Fitting a minibinder to Mediator subunit 11

The surface we are looking at today is a long, mostly helical face, with leucines, valines and isoleucines down its length and charged and polar side chains among them. It belongs to Mediator of RNA polymerase II transcription subunit 11, from Percomorphaceae, and our sequence may be just one domain of that protein.

Here is the target: MANERLRALEEVEKEIAMTLQCAGNIVLELSKDKHNASLLDRQLVQFQSSVNRVESELSSQIRYLTQVGHTVIVLPFCSSFVRC

And here is the starting binder, 75 residues that laid two helices along that face: DPDKEERRRKKRERLRRRRIRLRRLYIRIRVKFFRIKKELREGDDPEGIVELLKDVKDLLKMFQEAVRKFKAERD

In silico complex, binder last:
């Protein structure tokens, strides 16, 4: 696996962390005796958007890695010149 | 009203349990990502990484549902 795959998955991990932090803030606001309805609404919209984006990104990574797992490994320098 | 107080106490306890479940799901997601990164650095098992990513996707859906249930319980 290339460094680019690790970097892409680290970006997904960061997005998941932000999604989970948003959910933590929602839970904290709902736990108050008196909560700010405007703030809660914005956090819920943000949470749903983040979940949708992360789910799409995970599905894309799974599809890519599934295709790589079925690909025959080719050596880097299998050139026609070697055939001679 | 003691009956009303009892219902409120039980609701607070149910919400506490839901918060604990959310924390456990969060930890499971973080552990899975630690494993994914370790496999990318040290291993060469794309099928294993795919399975770990599927686990993260399932855990995220469970987390989303747990948040929805928390909100519904509070309301």
């Amino acid at each position: 696996m290339a460094n680019e795959r690790l970097r892409a998955l680290e970006e997904v991990e960061k997005e998941i962390a932000m999604t989970l932090q948003c959910a933590g803030n929602i839970v904290l606001e709902l736990s108050k005796d008196k909560h700010n309805a405007s703030l809660l609404d914005r956090q819920l919209v943000q949470f749903q958007s983040s979940v949708n984006r992360v789910e799409s990104e995970l599905s894309s990574q799974i599809r890519y890695l599934t295709q790589v797992g079925h690909t025959v490994i080719v050596l880097p320098f299998c050139s026609s010149f070697v055939r001679c | 009203d003691p009956d009303k107080e009892e219902r409120r106490r039980k609701k607070r306890e149910r919400l506490r349990r839901r918060r604990i479940r959310l924390r456990r799901l969060y930890i499971r997601i973080r552990v899975k990502f630690f494993r994914i990164k370790k496999e990318l650095r040290e291993g060469d098992d794309p099928e294993g990484i795919v399975e770990l990513l599927k686990d993260v996707k399932d855990l995220l859906k469970m987390f989303q549902e747990a948040v929805r249930k928390f909100k519904a319980e509070r309301d």

All the structures were computed, and each change's effect was inferred from the predicted interface, with nothing measured. Changes were always made to the binder, and the baseline means the best design up to that point.

We began with K57E/Q64F/F70Y, after which predicted affinity was lower. On the binder's second helix, Lys57 had hydrogen-bonded to the target's Ser59, Gln64 to its Gln48, and Phe70 had rested against its Val27 and Leu30. Losing those hydrogen bonds may have mattered, but the variant could not be placed reliably, and no single change can be blamed.

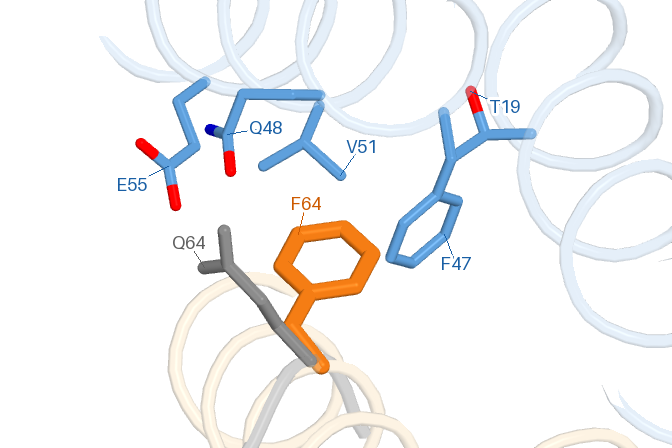
Q64F near target Phe47, Gln48 and Val51, with the old side chain gray, the new one orange and target residues blue. In every panel, a dashed line is a polar contact in that particular model; the text goes by what most predictions agree on, which may be fewer bonds.

For L53Q/K57E/F70Q, in round two, modelled affinity fell far below the baseline. Binder Leu53 had touched the target's Leu9 and Ile62, so both glutamines put polar groups where hydrophobic contacts had been. That was plausibly costly, though no trustworthy pose emerged to show it.

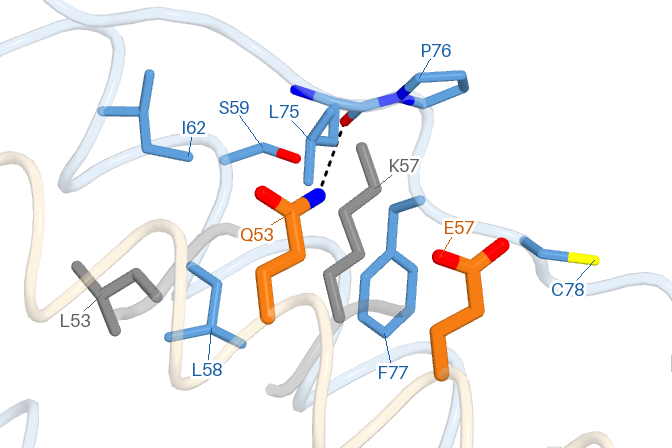
L53Q and K57E beside target Leu58, Ser59 and Ile62.

With V67A introduced in round three, predicted affinity fell. The valine, on the second helix, had leaned on the target's Phe47. The variant's placement was uncertain, but alanine may have been too small to cover that ring.

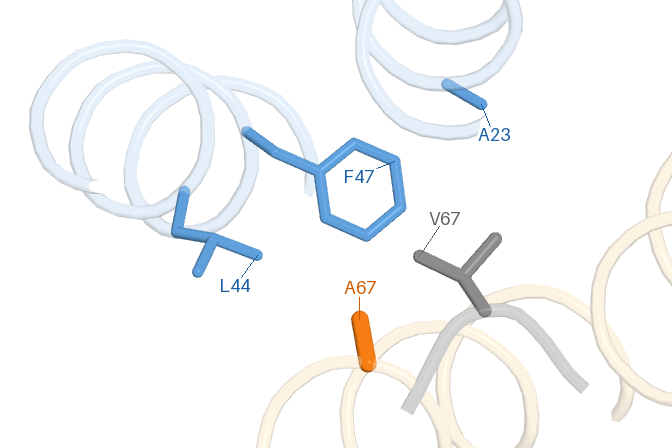
V67A with target Ala23, Leu44 and Phe47.

Round four, Y26L/K37D/L40M, gave a large predicted loss. On the binder's first helix, Tyr26 had covered target Leu20, Lys37 had formed a salt bridge with target Glu13, and Leu40 had met target Arg5, Leu6 and Leu9. Aspartate could repel that glutamate, but with three changes and no dependable pose, this remained a guess.

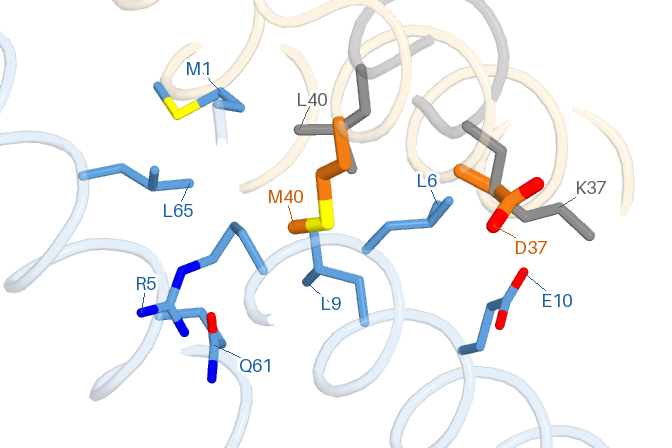
L40M and K37D, laid onto the earlier pose, near target Arg5, Leu6, Leu9 and Glu10.

With L40A, in round five, the binder was expected to bind much more tightly. Alanine only grazed the target's Leu6 and Leu9, yet binder Ile36 now reached that Leu9, and binder Leu53 reached target Gln61. Perhaps removing bulk let the neighbours settle closer. This became the baseline.

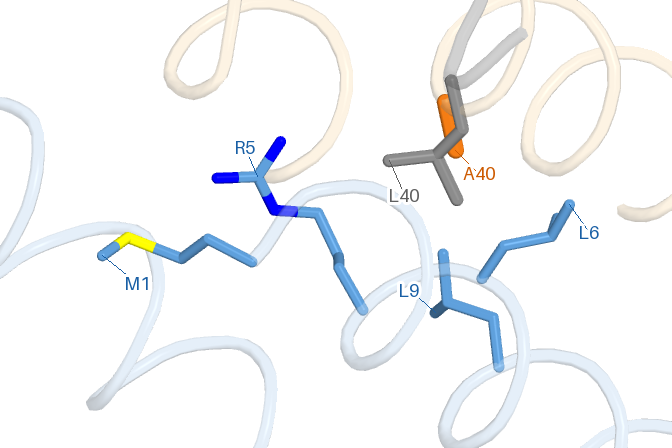
L40A facing target Arg5, Leu6 and Leu9.

After V67W, in round six, computed affinity was much lower. Tryptophan kept the target's Phe47 and added its Ala23, Ile26 and Leu44. Elsewhere, though, binder Phe33 lost target Leu9, and binder Lys71 and Arg74 lost contacts with target Leu30 and Lys32. With alanine also unfavourable, this site seemed to suit a medium-sized side chain.

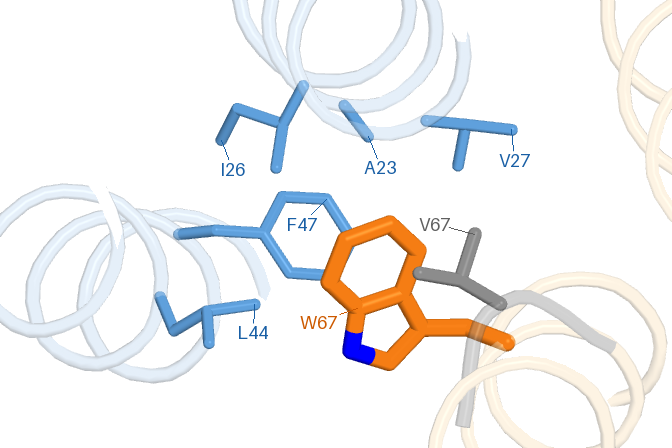
V67W among target Ala23, Ile26, Leu44 and Phe47.

For V56I, in round seven, predicted affinity dropped relative to the baseline. Both side chains sat on the second helix against the target's Leu58, so the contacts did not explain the difference.

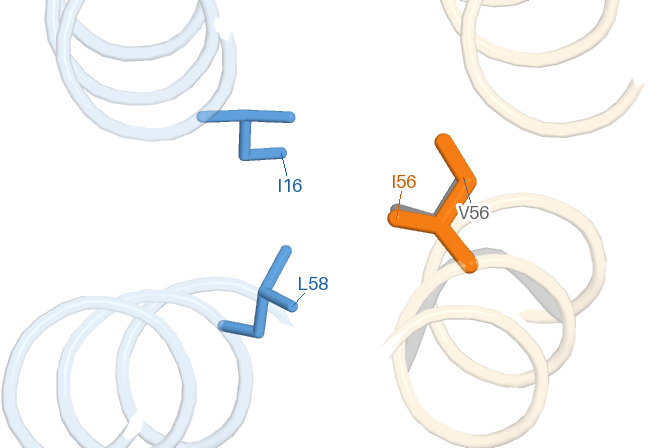
V56I with target Ile16 and Leu58.

With R74L introduced in round eight, modelled affinity fell. Near the binder's end, arginine had touched target Leu30 and hydrogen-bonded to the backbone of that residue and of target Lys32. Leucine kept only the nonpolar contact, apparently giving up those bonds for nothing in return.

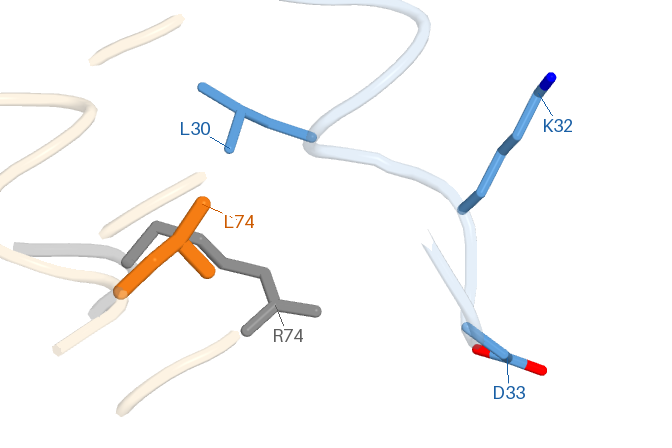
R74L beside target Leu30, Lys32 and Asp33.

Round nine, F33Y/K37Y/L53Y, brought a large loss in predicted affinity. Binder Phe33 had nestled among the target's Leu9, Val12, Glu13 and Ile16, whereas its replacement met Ile16 and Leu20. Position 37 lost its salt bridge, and position 53 moved to target Ile16 and Leu58. The whole binder shifted, perhaps because the three tyrosines could not fit the old arrangement together.

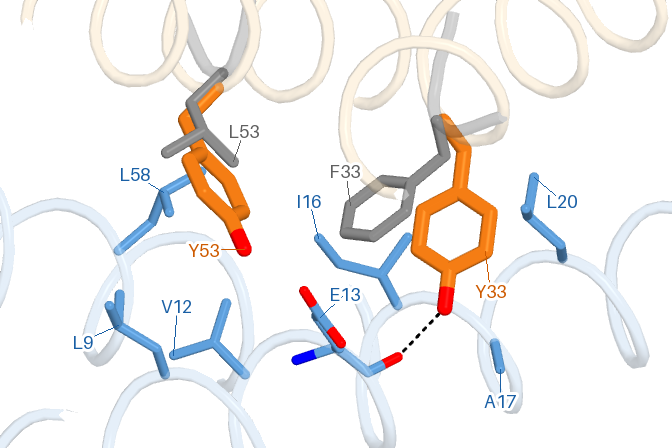
F33Y and L53Y near target Ile16, Leu20 and Leu58, with the old binder laid onto the new pose.

With K71I, in round ten, the binder was expected to bind less tightly. Late in the second helix, isoleucine kept lysine's contacts with target Leu30 and Leu44 and added Ile26, while binder Gln64 lost target Phe47. The branched side chain may have disturbed the fit nearby.

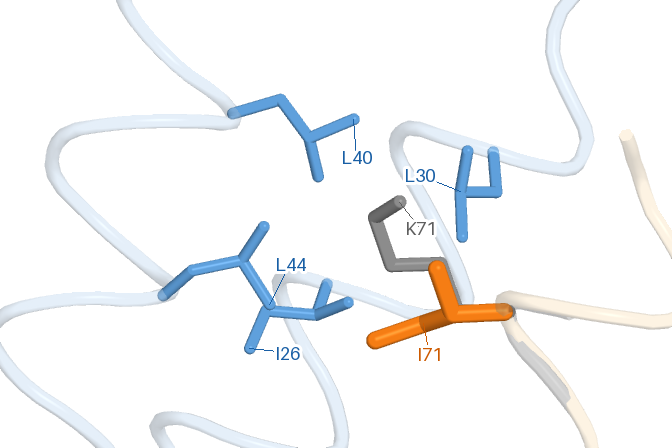
K71I among target Ile26, Leu30, Leu40 and Leu44.

After K61Y, in round eleven, predicted affinity was about the same. This second-helix lysine had no lasting partner on the target, and tyrosine lay against the target's Glu55. The added contact seemed to offer little, and the change was not kept.

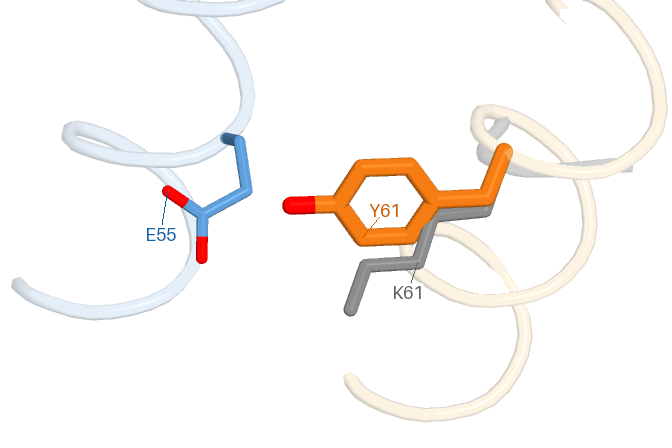
K61Y next to target Glu55.

For L53V, in round twelve, computed affinity fell steeply. Leucine had reached the target's Leu9, Gln61 and Ile62, while valine met Leu58 and Ile62. The binder moved, and its Phe33 and Ile36 both left target Leu9. Leucine's longer reach may therefore have helped seat both helices.

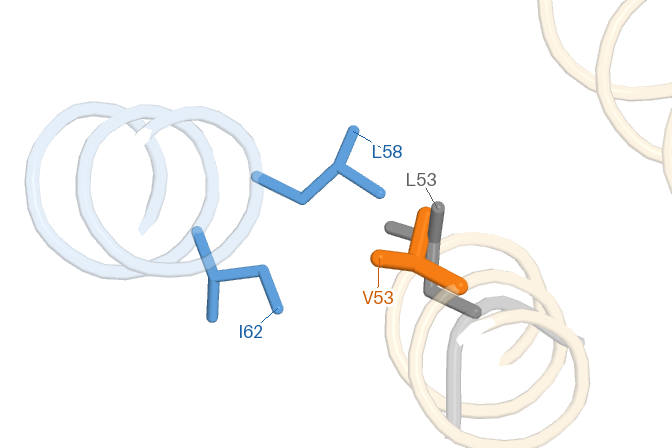
L53V by target Leu58 and Ile62, with the old binder laid onto the new pose.

With R74E introduced in round thirteen, predicted affinity rose. Like leucine, glutamate kept target Leu30 and gave up the backbone hydrogen bonds. This time, however, the first helix stepped in: binder Lys11 bonded to the backbone of target Lys32 and formed a salt bridge with target Asp33, and binder Leu15 met target Val27. The charge reversal may have favoured this arrangement, although binder Phe70 and Lys71 lost target Leu30. The baseline now carried L40A/R74E.

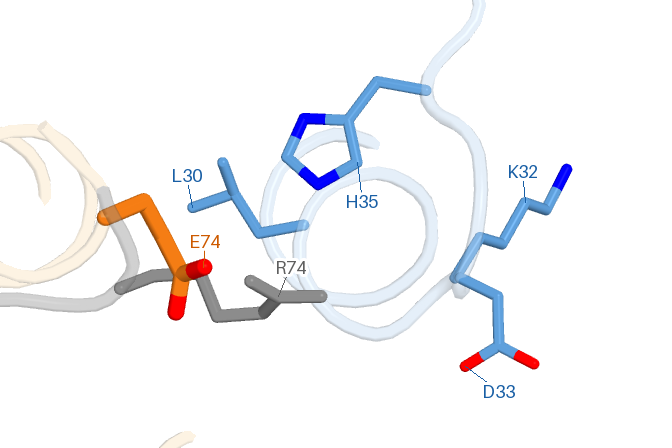
R74E beside target Leu30, Lys32 and Asp33.

Round fourteen, R19L/G43S/K57W, produced a large predicted loss. Binder position 19 went from brushing target Leu28 to resting on Val27, and loop position 43 stayed out of steady contact. Tryptophan still lay against target Leu58 and Ile62, but lacked lysine's salt bridge to Glu55 and hydrogen bond to Ser59. That was a plausible cause, though it was never isolated.

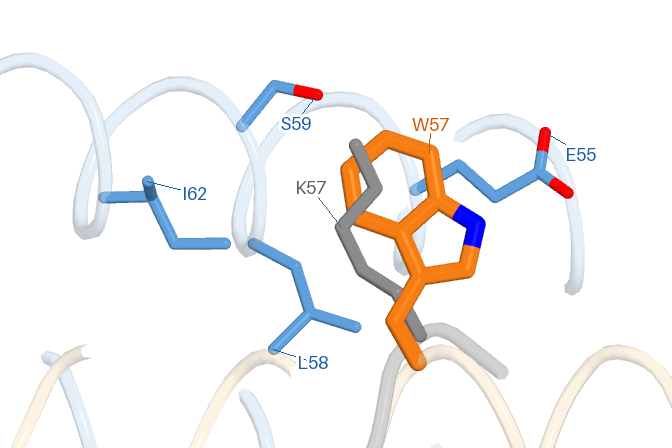
K57W with target Glu55, Leu58, Ser59 and Ile62.

With F33L, in round fifteen, the binder was expected to bind about as tightly. The ring had touched the target's Leu9, Val12, Glu13, Ile16 and Leu58, and leucine retained only Glu13. Binder Lys37 picked up target Leu9, which may have compensated. So a well-connected residue was not necessarily indispensable. The baseline kept phenylalanine.

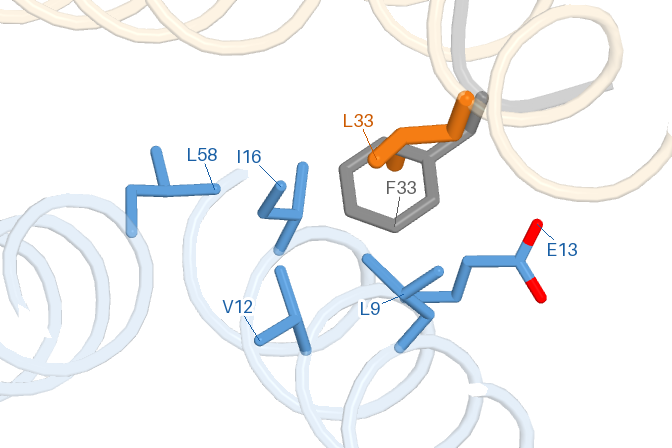
F33L among target Leu9, Val12, Glu13, Ile16 and Leu58.

After M62Q, in round sixteen, modelled affinity was much lower. Neither side chain made a steady contact with the target, so the interface offered no explanation. Possibly methionine helped hold the binder's own helices together.

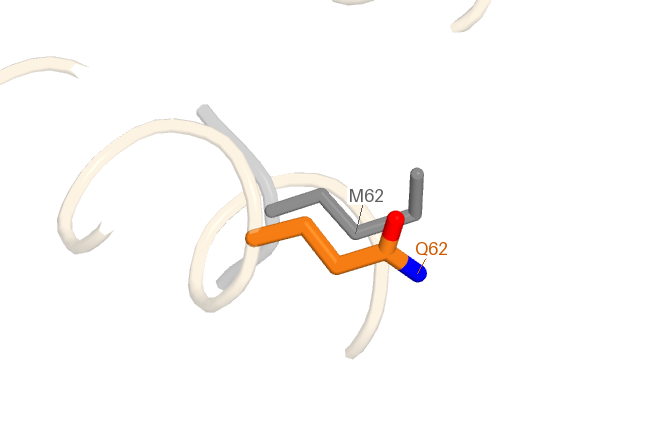
M62Q, with no target residue close enough to draw.

For I49Q/F63M/Q64A, in round seventeen, predicted affinity rose above the baseline. Along the second helix, Gln49 kept isoleucine's contact with target Leu65 and added a hydrogen bond to target Arg5. Phe63 had touched the target's Thr19, Leu20, Ala23 and Phe47, and methionine kept only Leu20. Binder Ala64 gave up the hydrogen bond to target Gln48 but stayed against Phe47 and Val51, while binder Val67 gained target Ala23. The new bond, the reduced bulk or both may have helped. All three changes joined the baseline.

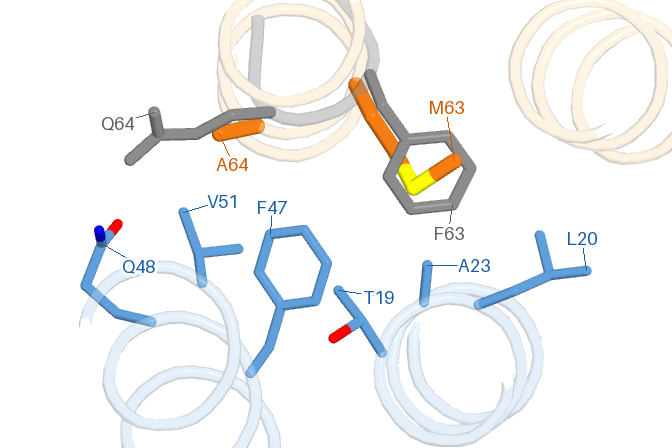
F63M and Q64A near target Leu20, Phe47, Gln48 and Val51.

With L53K introduced in round eighteen, computed affinity fell sharply. Leucine had sat against target Gln61 and Ile62, but lysine went to Leu65 and Thr66, hydrogen-bonding to the latter. The binder shifted, and its Lys11 lost the bond to target Lys32. Like valine, lysine apparently could not reproduce leucine's hydrophobic fit.

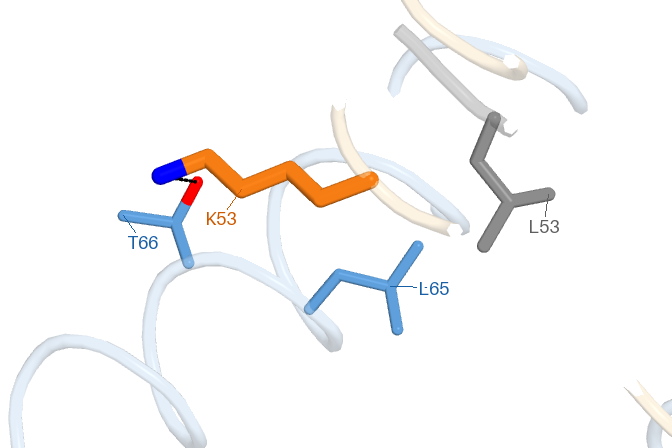
L53K by target Leu65 and Thr66, with the old binder laid onto the new pose.

Round nineteen, F70L, gave a predicted loss of affinity. Phenylalanine had rested on the target's Val27, whereas leucine only skimmed Val27 and Leu30. Binder Leu15, Arg18 and Leu22 also lost contacts, which suggested that the ring helped support this end of the interface.

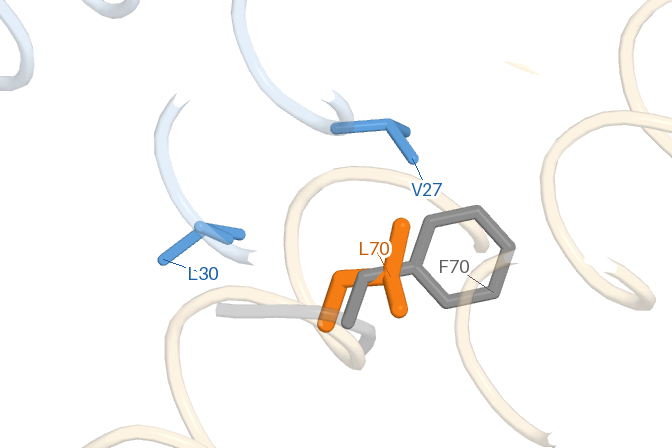
F70L facing target Val27 and Leu30.

The best design overall therefore came from round seventeen. It carried L40A/I49Q/F63M/Q64A/R74E, had a confidently modelled interface, and was predicted to bind far better than the start.

Here is its sequence: DPDKEERRRKKRERLRRRRIRLRRLYIRIRVKFFRIKKEAREGDDPEGQVELLKDVKDLLKMMAEAVRKFKAEED

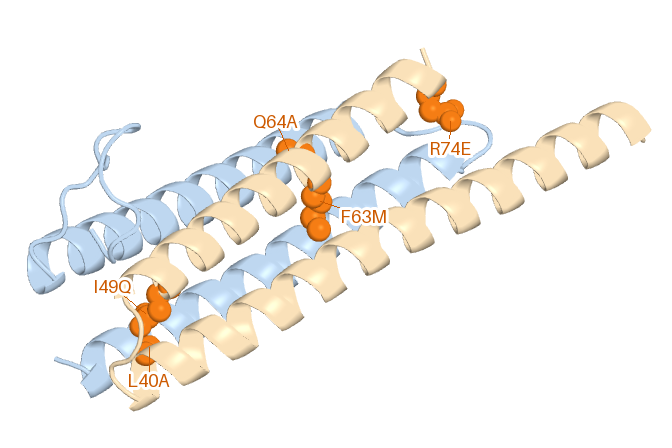
The final complex, with the target pale blue, the binder pale orange and the side chains that differ from the start as orange spheres.

So what did this target want? The predictions favoured a hydrophobic stripe of well-sized side chains on the binder's second helix: leucine at 53 against target Ile62, valine at 56 against Leu58, valine at 67 against Phe47, and phenylalanine at 70 against Val27. On the first helix, they preferred a small residue at 40 and accepted either phenylalanine or leucine at 33. Glutamine at 49, methionine at 63 and alanine at 64 were favoured as a set.

Around that stripe, they favoured glutamate at 74, and the best design kept Lys37 beside target Glu13 and Lys57 beside target Glu55 and Ser59, though neither lysine was changed alone. They argued against replacing the binder's Leu53, going very small or very large at 67, putting glutamine at 62, or putting branched hydrophobic residues at 71 and 74. In these models, extra contacts at one position seemed to matter less than how the two helices sat as a whole.